The target was a putative nucleic-acid-binding protein containing a Zn-ribbon, from Caldisphaera: MSYDKKGRLDDLVIFPGEQEVEKYVYTPGIHGYDFAKGLKEGKILGMKCKDGKIYVPPKTFCPDFTQGEIIEIKDEWILVSYTIVYQDMYRNKLDNPKVIGVIKPKNAESGLIHLLNIPLDKLDIGIKVKPVFRPENERKGIINDIMYFELA

The starting design was a three-helix minibinder of 63 residues: GEEEYLIEVLAYNAEYYLEDEEGIEILFAMAYEVYREMGLDEDEAEERAREFIESGQEYLENQ

Computed backbone of the complex, before any changes:
């Protein structure tokens, strides 16, 4: 495990959910239908709150418990943290290691977790990345409509 | 620590990933690696990552 796994975690903003299940706090997202529809259209949606702060993916409420404005994220994304995965969830060795990262829009308080298609020697915290979507006819309204993020 | 914050980031995103196998694989892979970084061995990290996934699925079922 290398230090390259860790990003600038203090740049991420997490607000408590309204419901706790066991030891995890989950934030409800009334806008899940809109987010899925955006993915089918090749768009990643977020939520802009009254204080101007932006959150991805969108959630039911802003931290002040008001509704936010659904917006399309058009700004550049940055790599916050990553890990290199050598095994699948059944402990089978992967033919090629996968890279999974935490990425966020530069102007947002939160971000996504996704596969990266970036050469290992070019991974570094703060690099600019962009999403690559599947062809429209293959999209299902799910997070994997984004195939991966790559160097921008 | 940073690992605990990463788990909270995963929980924040969970509802968008838990609806299909491909999303579950992404969440599992990241949770597993975070738990390994926390010092859990392969068996413990796998158990905790599966528990995280199951807990999130329970949350969605109770919505």

The site centred on target strands bearing Thr83, Ile100 and Ile113, which faced the binder's first two helices. Around them lay target loops carrying Pro57 to Lys59, Met89 to Arg91, and Tyr24 to Tyr26. All structures and effects on binding described here were a prediction model's estimates, presumably reasonable but never measured.

The first candidate combined the binder substitutions Y17K and R50K. Tyr17, in helix 1, had hydrogen-bonded to the backbone of target Ile113 and rested against Ile113 and Ile143; Arg50, in helix 3, had bonded to the target's Met89 backbone. When it came to this pair, predicted binding stayed about where it was, and the starting design was retained. In a shifted pose, Lys17 preserved the tyrosine's contacts and added a hydrogen bond to target His114, while Lys50 only grazed Met89. Gains and losses may have cancelled.

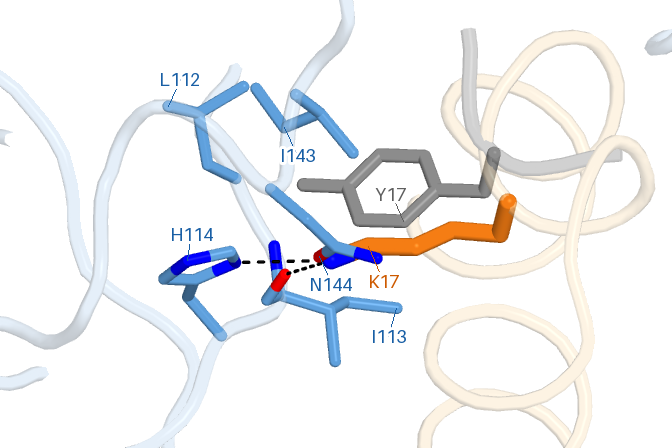
Y17K, with the old side chain gray, the new one orange, and target residues including Ile113, His114 and Ile143 blue. Each close-up shows one of several predicted models, with close polar atoms joined by dashes; only those that persist from model to model count as bonds in the text.

E22R and F28I altered helix 2, where Glu22 had lain against target Asn144 and Phe28 against target Met89. When they were introduced into the best design so far, modelled binding was weakened. Both contacts survived, but Arg22 came close to target Arg134. Charge repulsion, loss of the aromatic ring, or both could have been responsible.

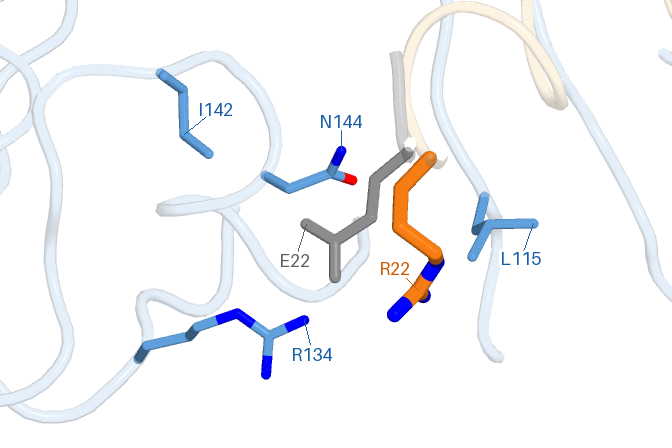
E22R beside target Arg134, Ile142 and Asn144.

F28R replaced the same partner of target Met89, this time alongside E42G, at a helix 3 glutamate that had brushed target Arg91. Predicted binding went down. Arg28 still met Met89, and Gly42 remained marginal. A charged group may have suited methionine poorly, although glycine could also have loosened the helix.

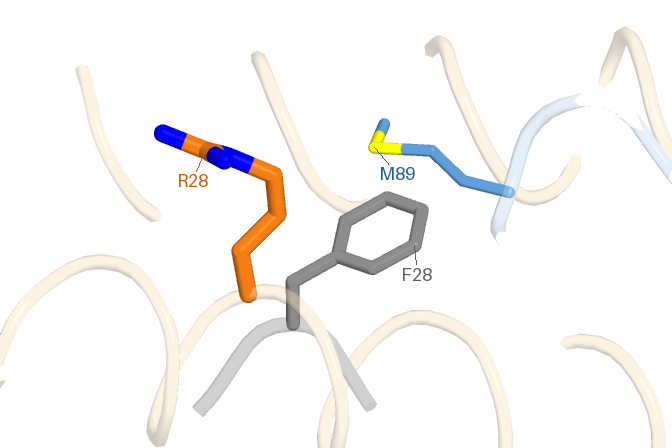
F28R beside target Met89.

M30N changed a helix 2 methionine that had spread across target Thr83, Ile100, Gly101 and Ile113. Set against the best design so far, the candidate was at a computed disadvantage. Asn30 reached only Ile113, suggesting that a short, polar amide covered this largely hydrophobic patch poorly.

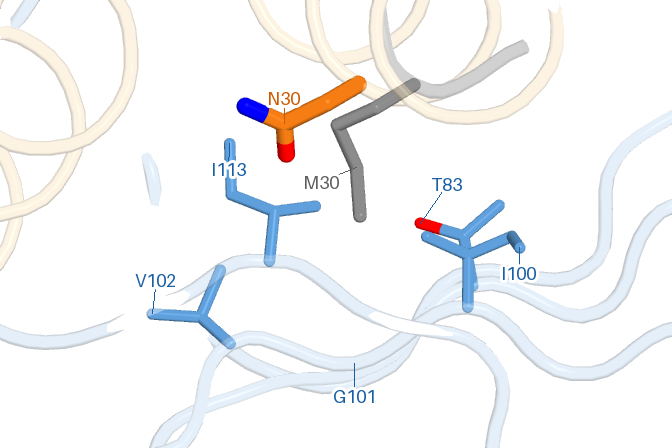
M30N facing target Thr83, Ile100, Val102 and Ile113.

L40Y fell in a binder loop, where Leu40 had made no lasting contact with the target. The candidate was predicted to perform on par with the best design so far and was not kept. Tyr40 found no steady partner either, which probably explained the indifference.

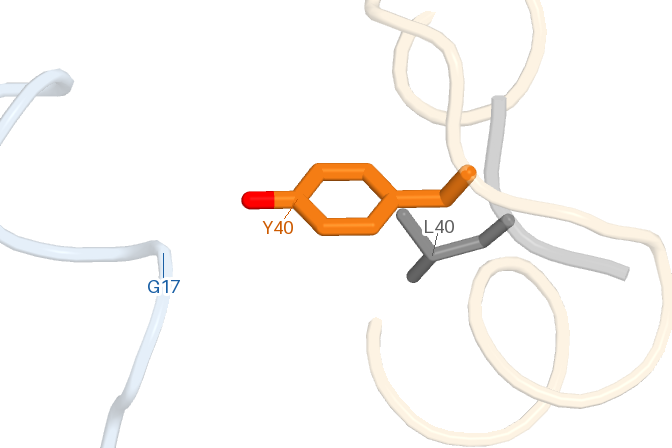
L40Y shown with target Gly17.

V9E put an acid in helix 1, where Val9 had leaned on target Ile113. In silico, affinity hardly changed, and valine stayed. Glu9 formed a salt bridge with target Lys59, but the binder moved, and its Tyr12 exchanged hydrogen bonds with target Pro57 and Lys59 for a bond to the Thr60 backbone. The new pairing apparently did no more than offset what it displaced.

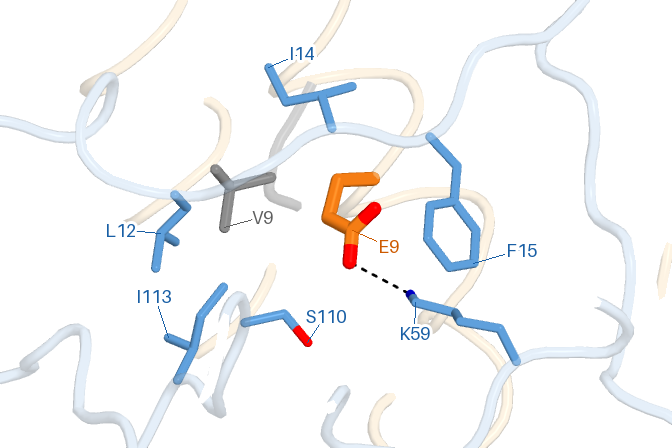
V9E among target Lys59, Ser110 and Ile113.

D20N and I26L came together. Asp20, in a binder loop, had skimmed target Ile142 and Asn144, while Ile26, in helix 2, had touched target Ile113. With this pair, predicted binding got better, and both substitutions were carried forward. Asn20 remained peripheral, whereas Leu26 settled against target Ile100, His114 and Leu115, and binder Leu6 reached target Ser81. Leucine's different branching may have fitted the strands better, but neither substitution was tested alone.

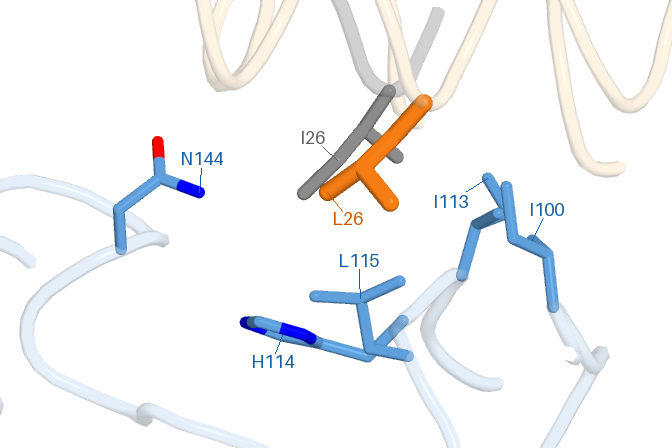
I26L among target Ile100, Ile113, His114 and Leu115.

L10Q replaced a helix 1 leucine that had rested on target Ile113. Its introduction into the best design so far weakened modelled binding. Gln10 scarcely reached target Leu12 and Ile113, the pose shifted, and binder Asn13 lost its contact with Ile113. A polar amide was probably a poor neighbour for these aliphatic side chains.

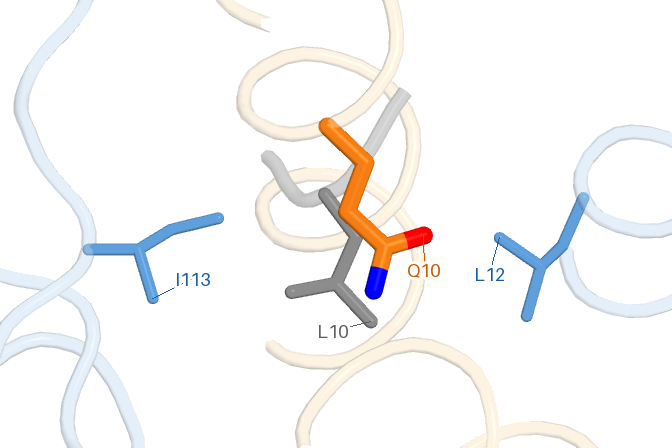
L10Q beside target Leu12 and Ile113.

E47A shortened a helix 3 glutamate that had no regular partner on the target. Predicted binding stayed put, and the substitution was set aside. Ala47 likewise made no steady contact, consistent with a position outside the interface.

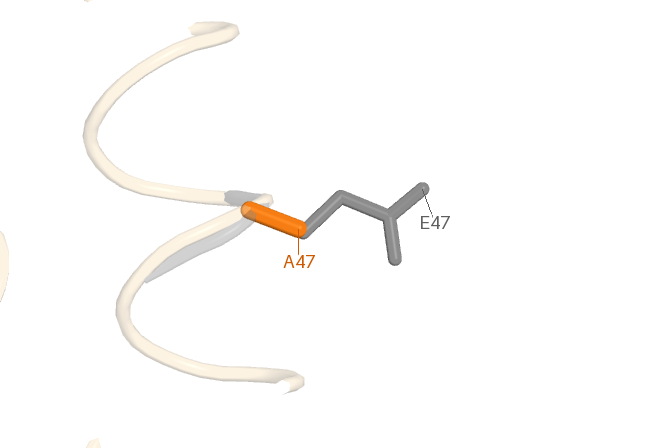
E47A, with the old binder laid onto the new pose and no target residue near enough to draw.

Y17F removed the hydroxyl from binder Tyr17, which had bonded to the target's Ile113 backbone while lying against Ile113 and Ile143. The computed advantage went to the best design so far. Phe17 retained the packing but could not make the hydrogen bond. Since lysine had preserved that bond in a candidate with no net penalty, a donor seemed more important here than a ring.

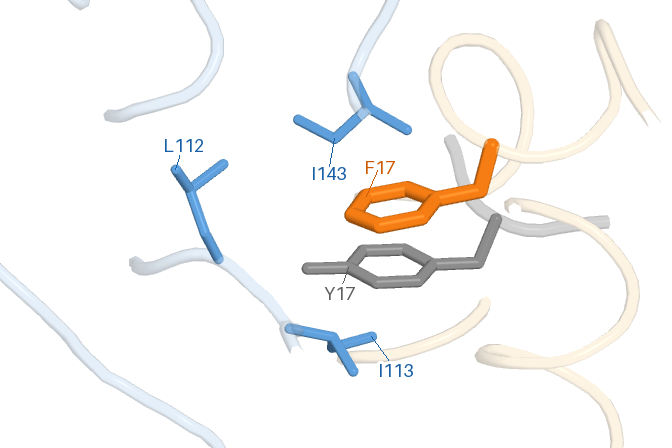
Y17F beside target Leu112, Ile113 and Ile143.

Y16I was paired with R48N. Tyr16, in helix 1, had touched target Gly32, Phe35 and Pro57 and bonded to the Pro58 backbone; Arg48, in helix 3, had no stable contact. The candidate was predicted to perform worse than the best design so far. Ile16 held only Phe35 and Pro57, while Asn48 gained a hydrogen bond to target Lys23. Losing the tyrosine's reach and hydroxyl was a plausible cause, though the pairing left this unproven.

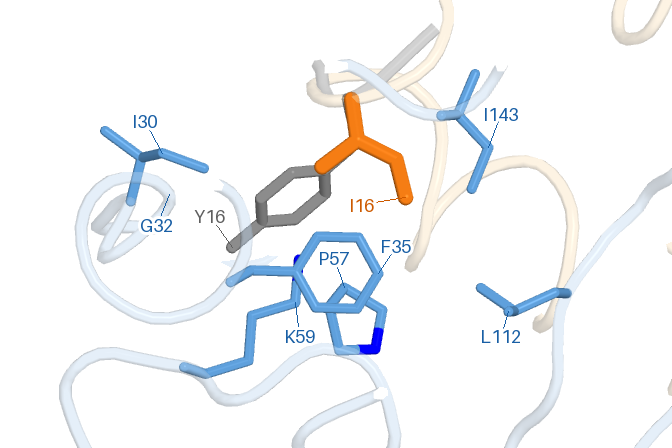
Y16I among target Gly32, Phe35, Pro57 and Lys59.

F28Q changed binder Phe28, the neighbour of target Met89, on its own. In silico, it lowered affinity. Gln28 still touched Met89, but contacts rearranged elsewhere, and binder Tyr12 lost its bond to the target's Pro57 backbone. Aromatic rings associate favourably with methionine, which could explain why every candidate lacking Phe28 fared worse despite keeping the contact.

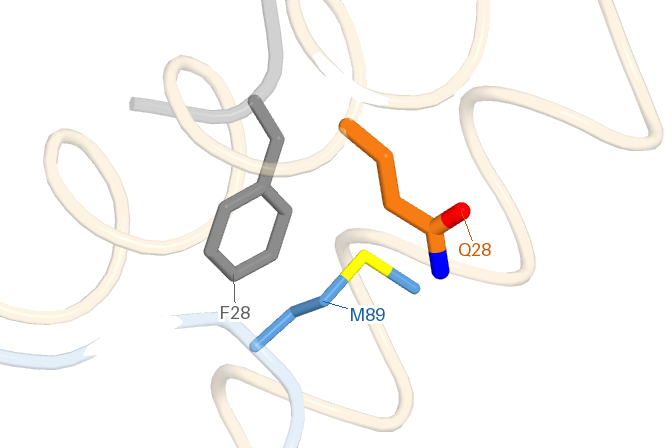
F28Q beside target Met89.

E33Y replaced a helix 2 glutamate that had both touched and hydrogen-bonded to target Thr83. In this case predicted binding got better, and the candidate became the best design so far. Tyr33 lay against Thr83 without the hydrogen bond. Elsewhere, binder Tyr5 bonded to the target's Glu109 backbone, and binder Val9 and Tyr16 met target Val102 and Lys59, respectively. The broad ring may have covered the strand better and helped seat helix 1.

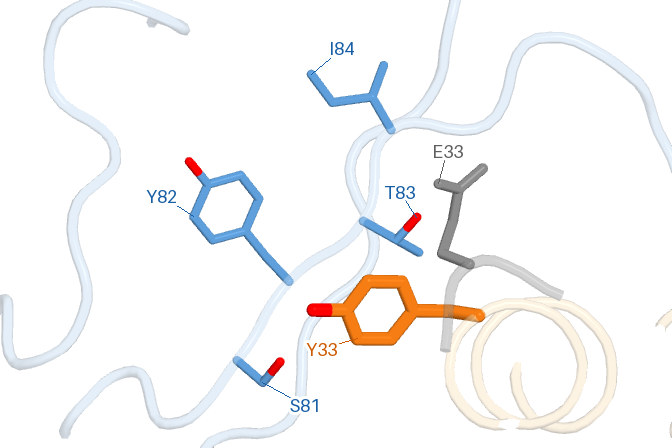
E33Y along target Ser81, Tyr82, Thr83 and Ile84.

Y12E altered a helix 1 tyrosine that had nestled among target Val56, Pro57, Lys59 and Ser110, bonding through its side chain to the Pro57 backbone and through its own backbone to Lys59. Once the substitution was introduced, modelled binding was weakened. Glu12 offered only a salt bridge to Lys59, the pose moved, and binder Glu15 lost its bridge to that lysine. The candidate seemed to have surrendered a well-fitted ring merely to relocate a charge pair.

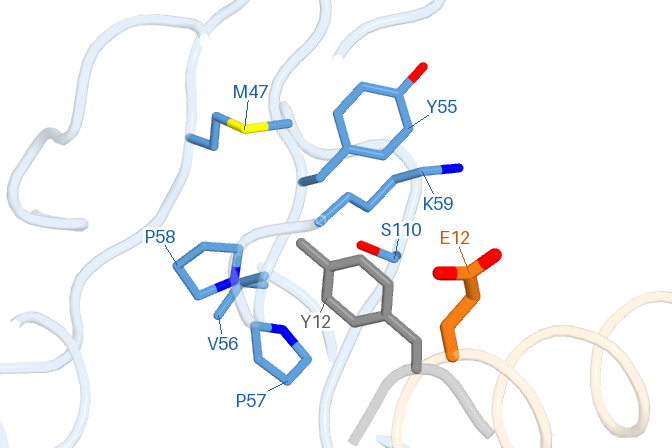
Y12E among target Val56, Pro57, Lys59 and Ser110.

M30L revisited binder Met30, which by then lay over target Ile100, Gly101, Val102 and Ile113. Predicted binding went up, and the substitution was kept. Leu30 touched just Val102 and Ile113, while binder Ala29 took up contact with Ile100. Contacts alone did not explain the gain. Given the result with the similarly sized asparagine, the position probably needed hydrophobic character, which leucine supplied with less flexibility than methionine.

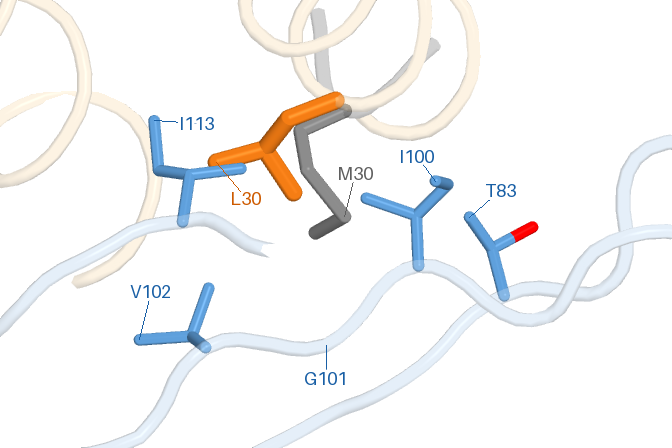
M30L facing target Ile100, Gly101, Val102 and Ile113.

L27I changed a helix 2 leucine at the very edge of contact with target Ile113. The computed comparison with the best design so far was a tie, so leucine remained. Ile27 was just as peripheral, and the contacts gained and lost along helix 1 apparently mattered little overall.

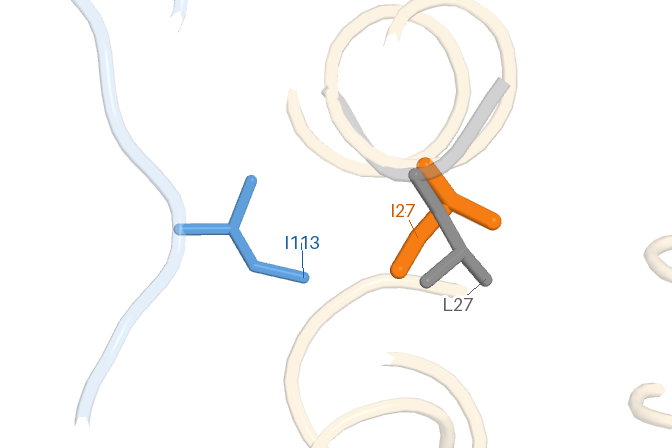
L27I near target Ile113.

L10Q was then tried in the updated design, where binder Leu10 only grazed target Ile113. The candidate was predicted to perform far worse than the best design so far. Gln10 had no persistent contact, and binder Tyr35 parted from target Leu9. These small changes did not account for so large a loss; the leucine may have supported the binder's own helical packing.

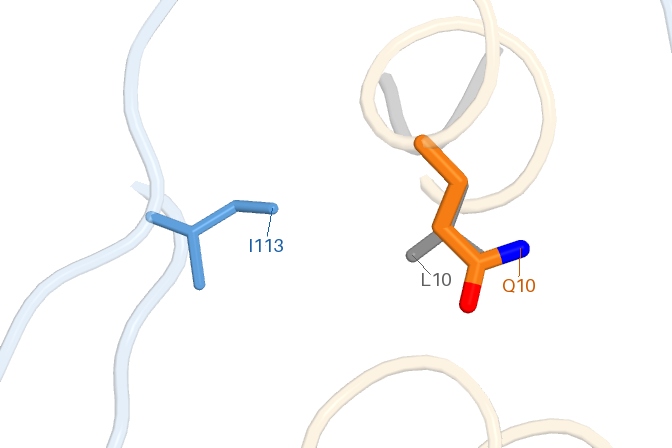
L10Q near target Ile113.

G23A added a methyl group in helix 2, where the backbone of Gly23 had hydrogen-bonded to target Asn144. In silico, affinity was essentially unaltered, and glycine was retained. The pose shifted and the bond disappeared, leaving Ala23 in faint contact with target Ile143 and Asn144. That bond was therefore probably dispensable.

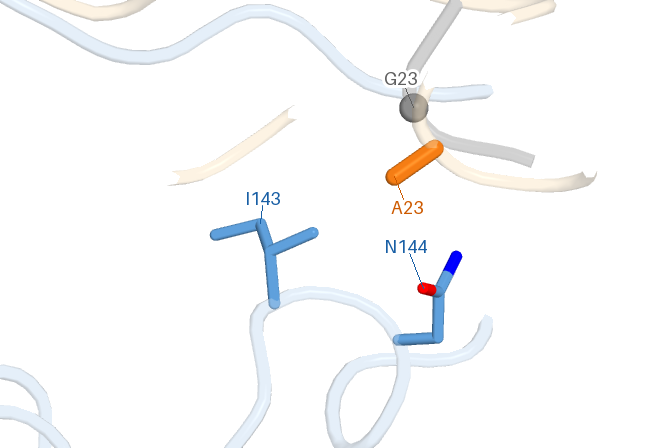
G23A beside target Ile143 and Asn144.

The best design overall carried D20N, I26L, M30L and E33Y, had a confidently modelled interface, and was predicted to bind far better than the start. Its sequence was: GEEEYLIEVLAYNAEYYLENEEGIELLFALAYYVYREMGLDEDEAEERAREFIESGQEYLENQ

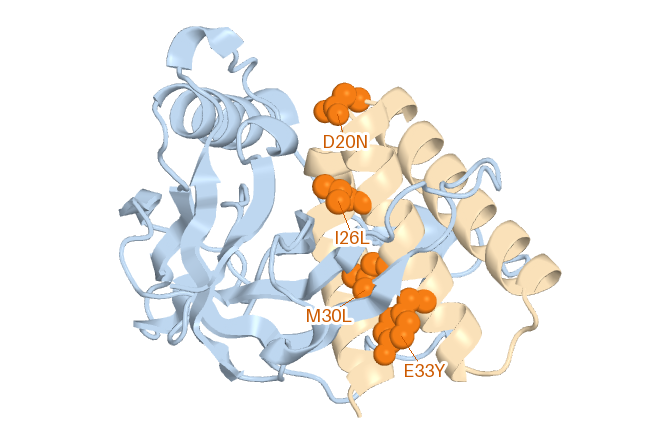
The final complex, with the target pale blue, the binder pale orange, and side chains that differ from the start as orange spheres.

Taken together, the predictions favoured hydrophobic cover for the target's strands. Leucine at binder position 30 suited target Val102 and Ile113, and tyrosine at 33 suited target Thr83. Leucine at 26, against target Ile100 and His114, was favoured in company with binder Asn20. Around this centre, the preferred design kept Phe28 against target Met89, and Tyr12, Tyr16 and Tyr17 in helix 1. These tyrosines combined packing with hydrogen bonds to the target backbone at Pro57, Pro58 and Ile113, respectively, although the evidence for Tyr16 came from a paired substitution and position 17 appeared to accept another long donor.

The predictions disfavoured polar amides at binder positions 10, 28 and 30, with Leu10 especially worth preserving despite its slight contact, as well as an acid at 12 or loss of the donor at 17. New salt bridges to target Lys59 brought no expected benefit when they displaced existing contacts, and the substitutions tried at binder positions 23, 27, 40 and 47 left predicted binding much as it was.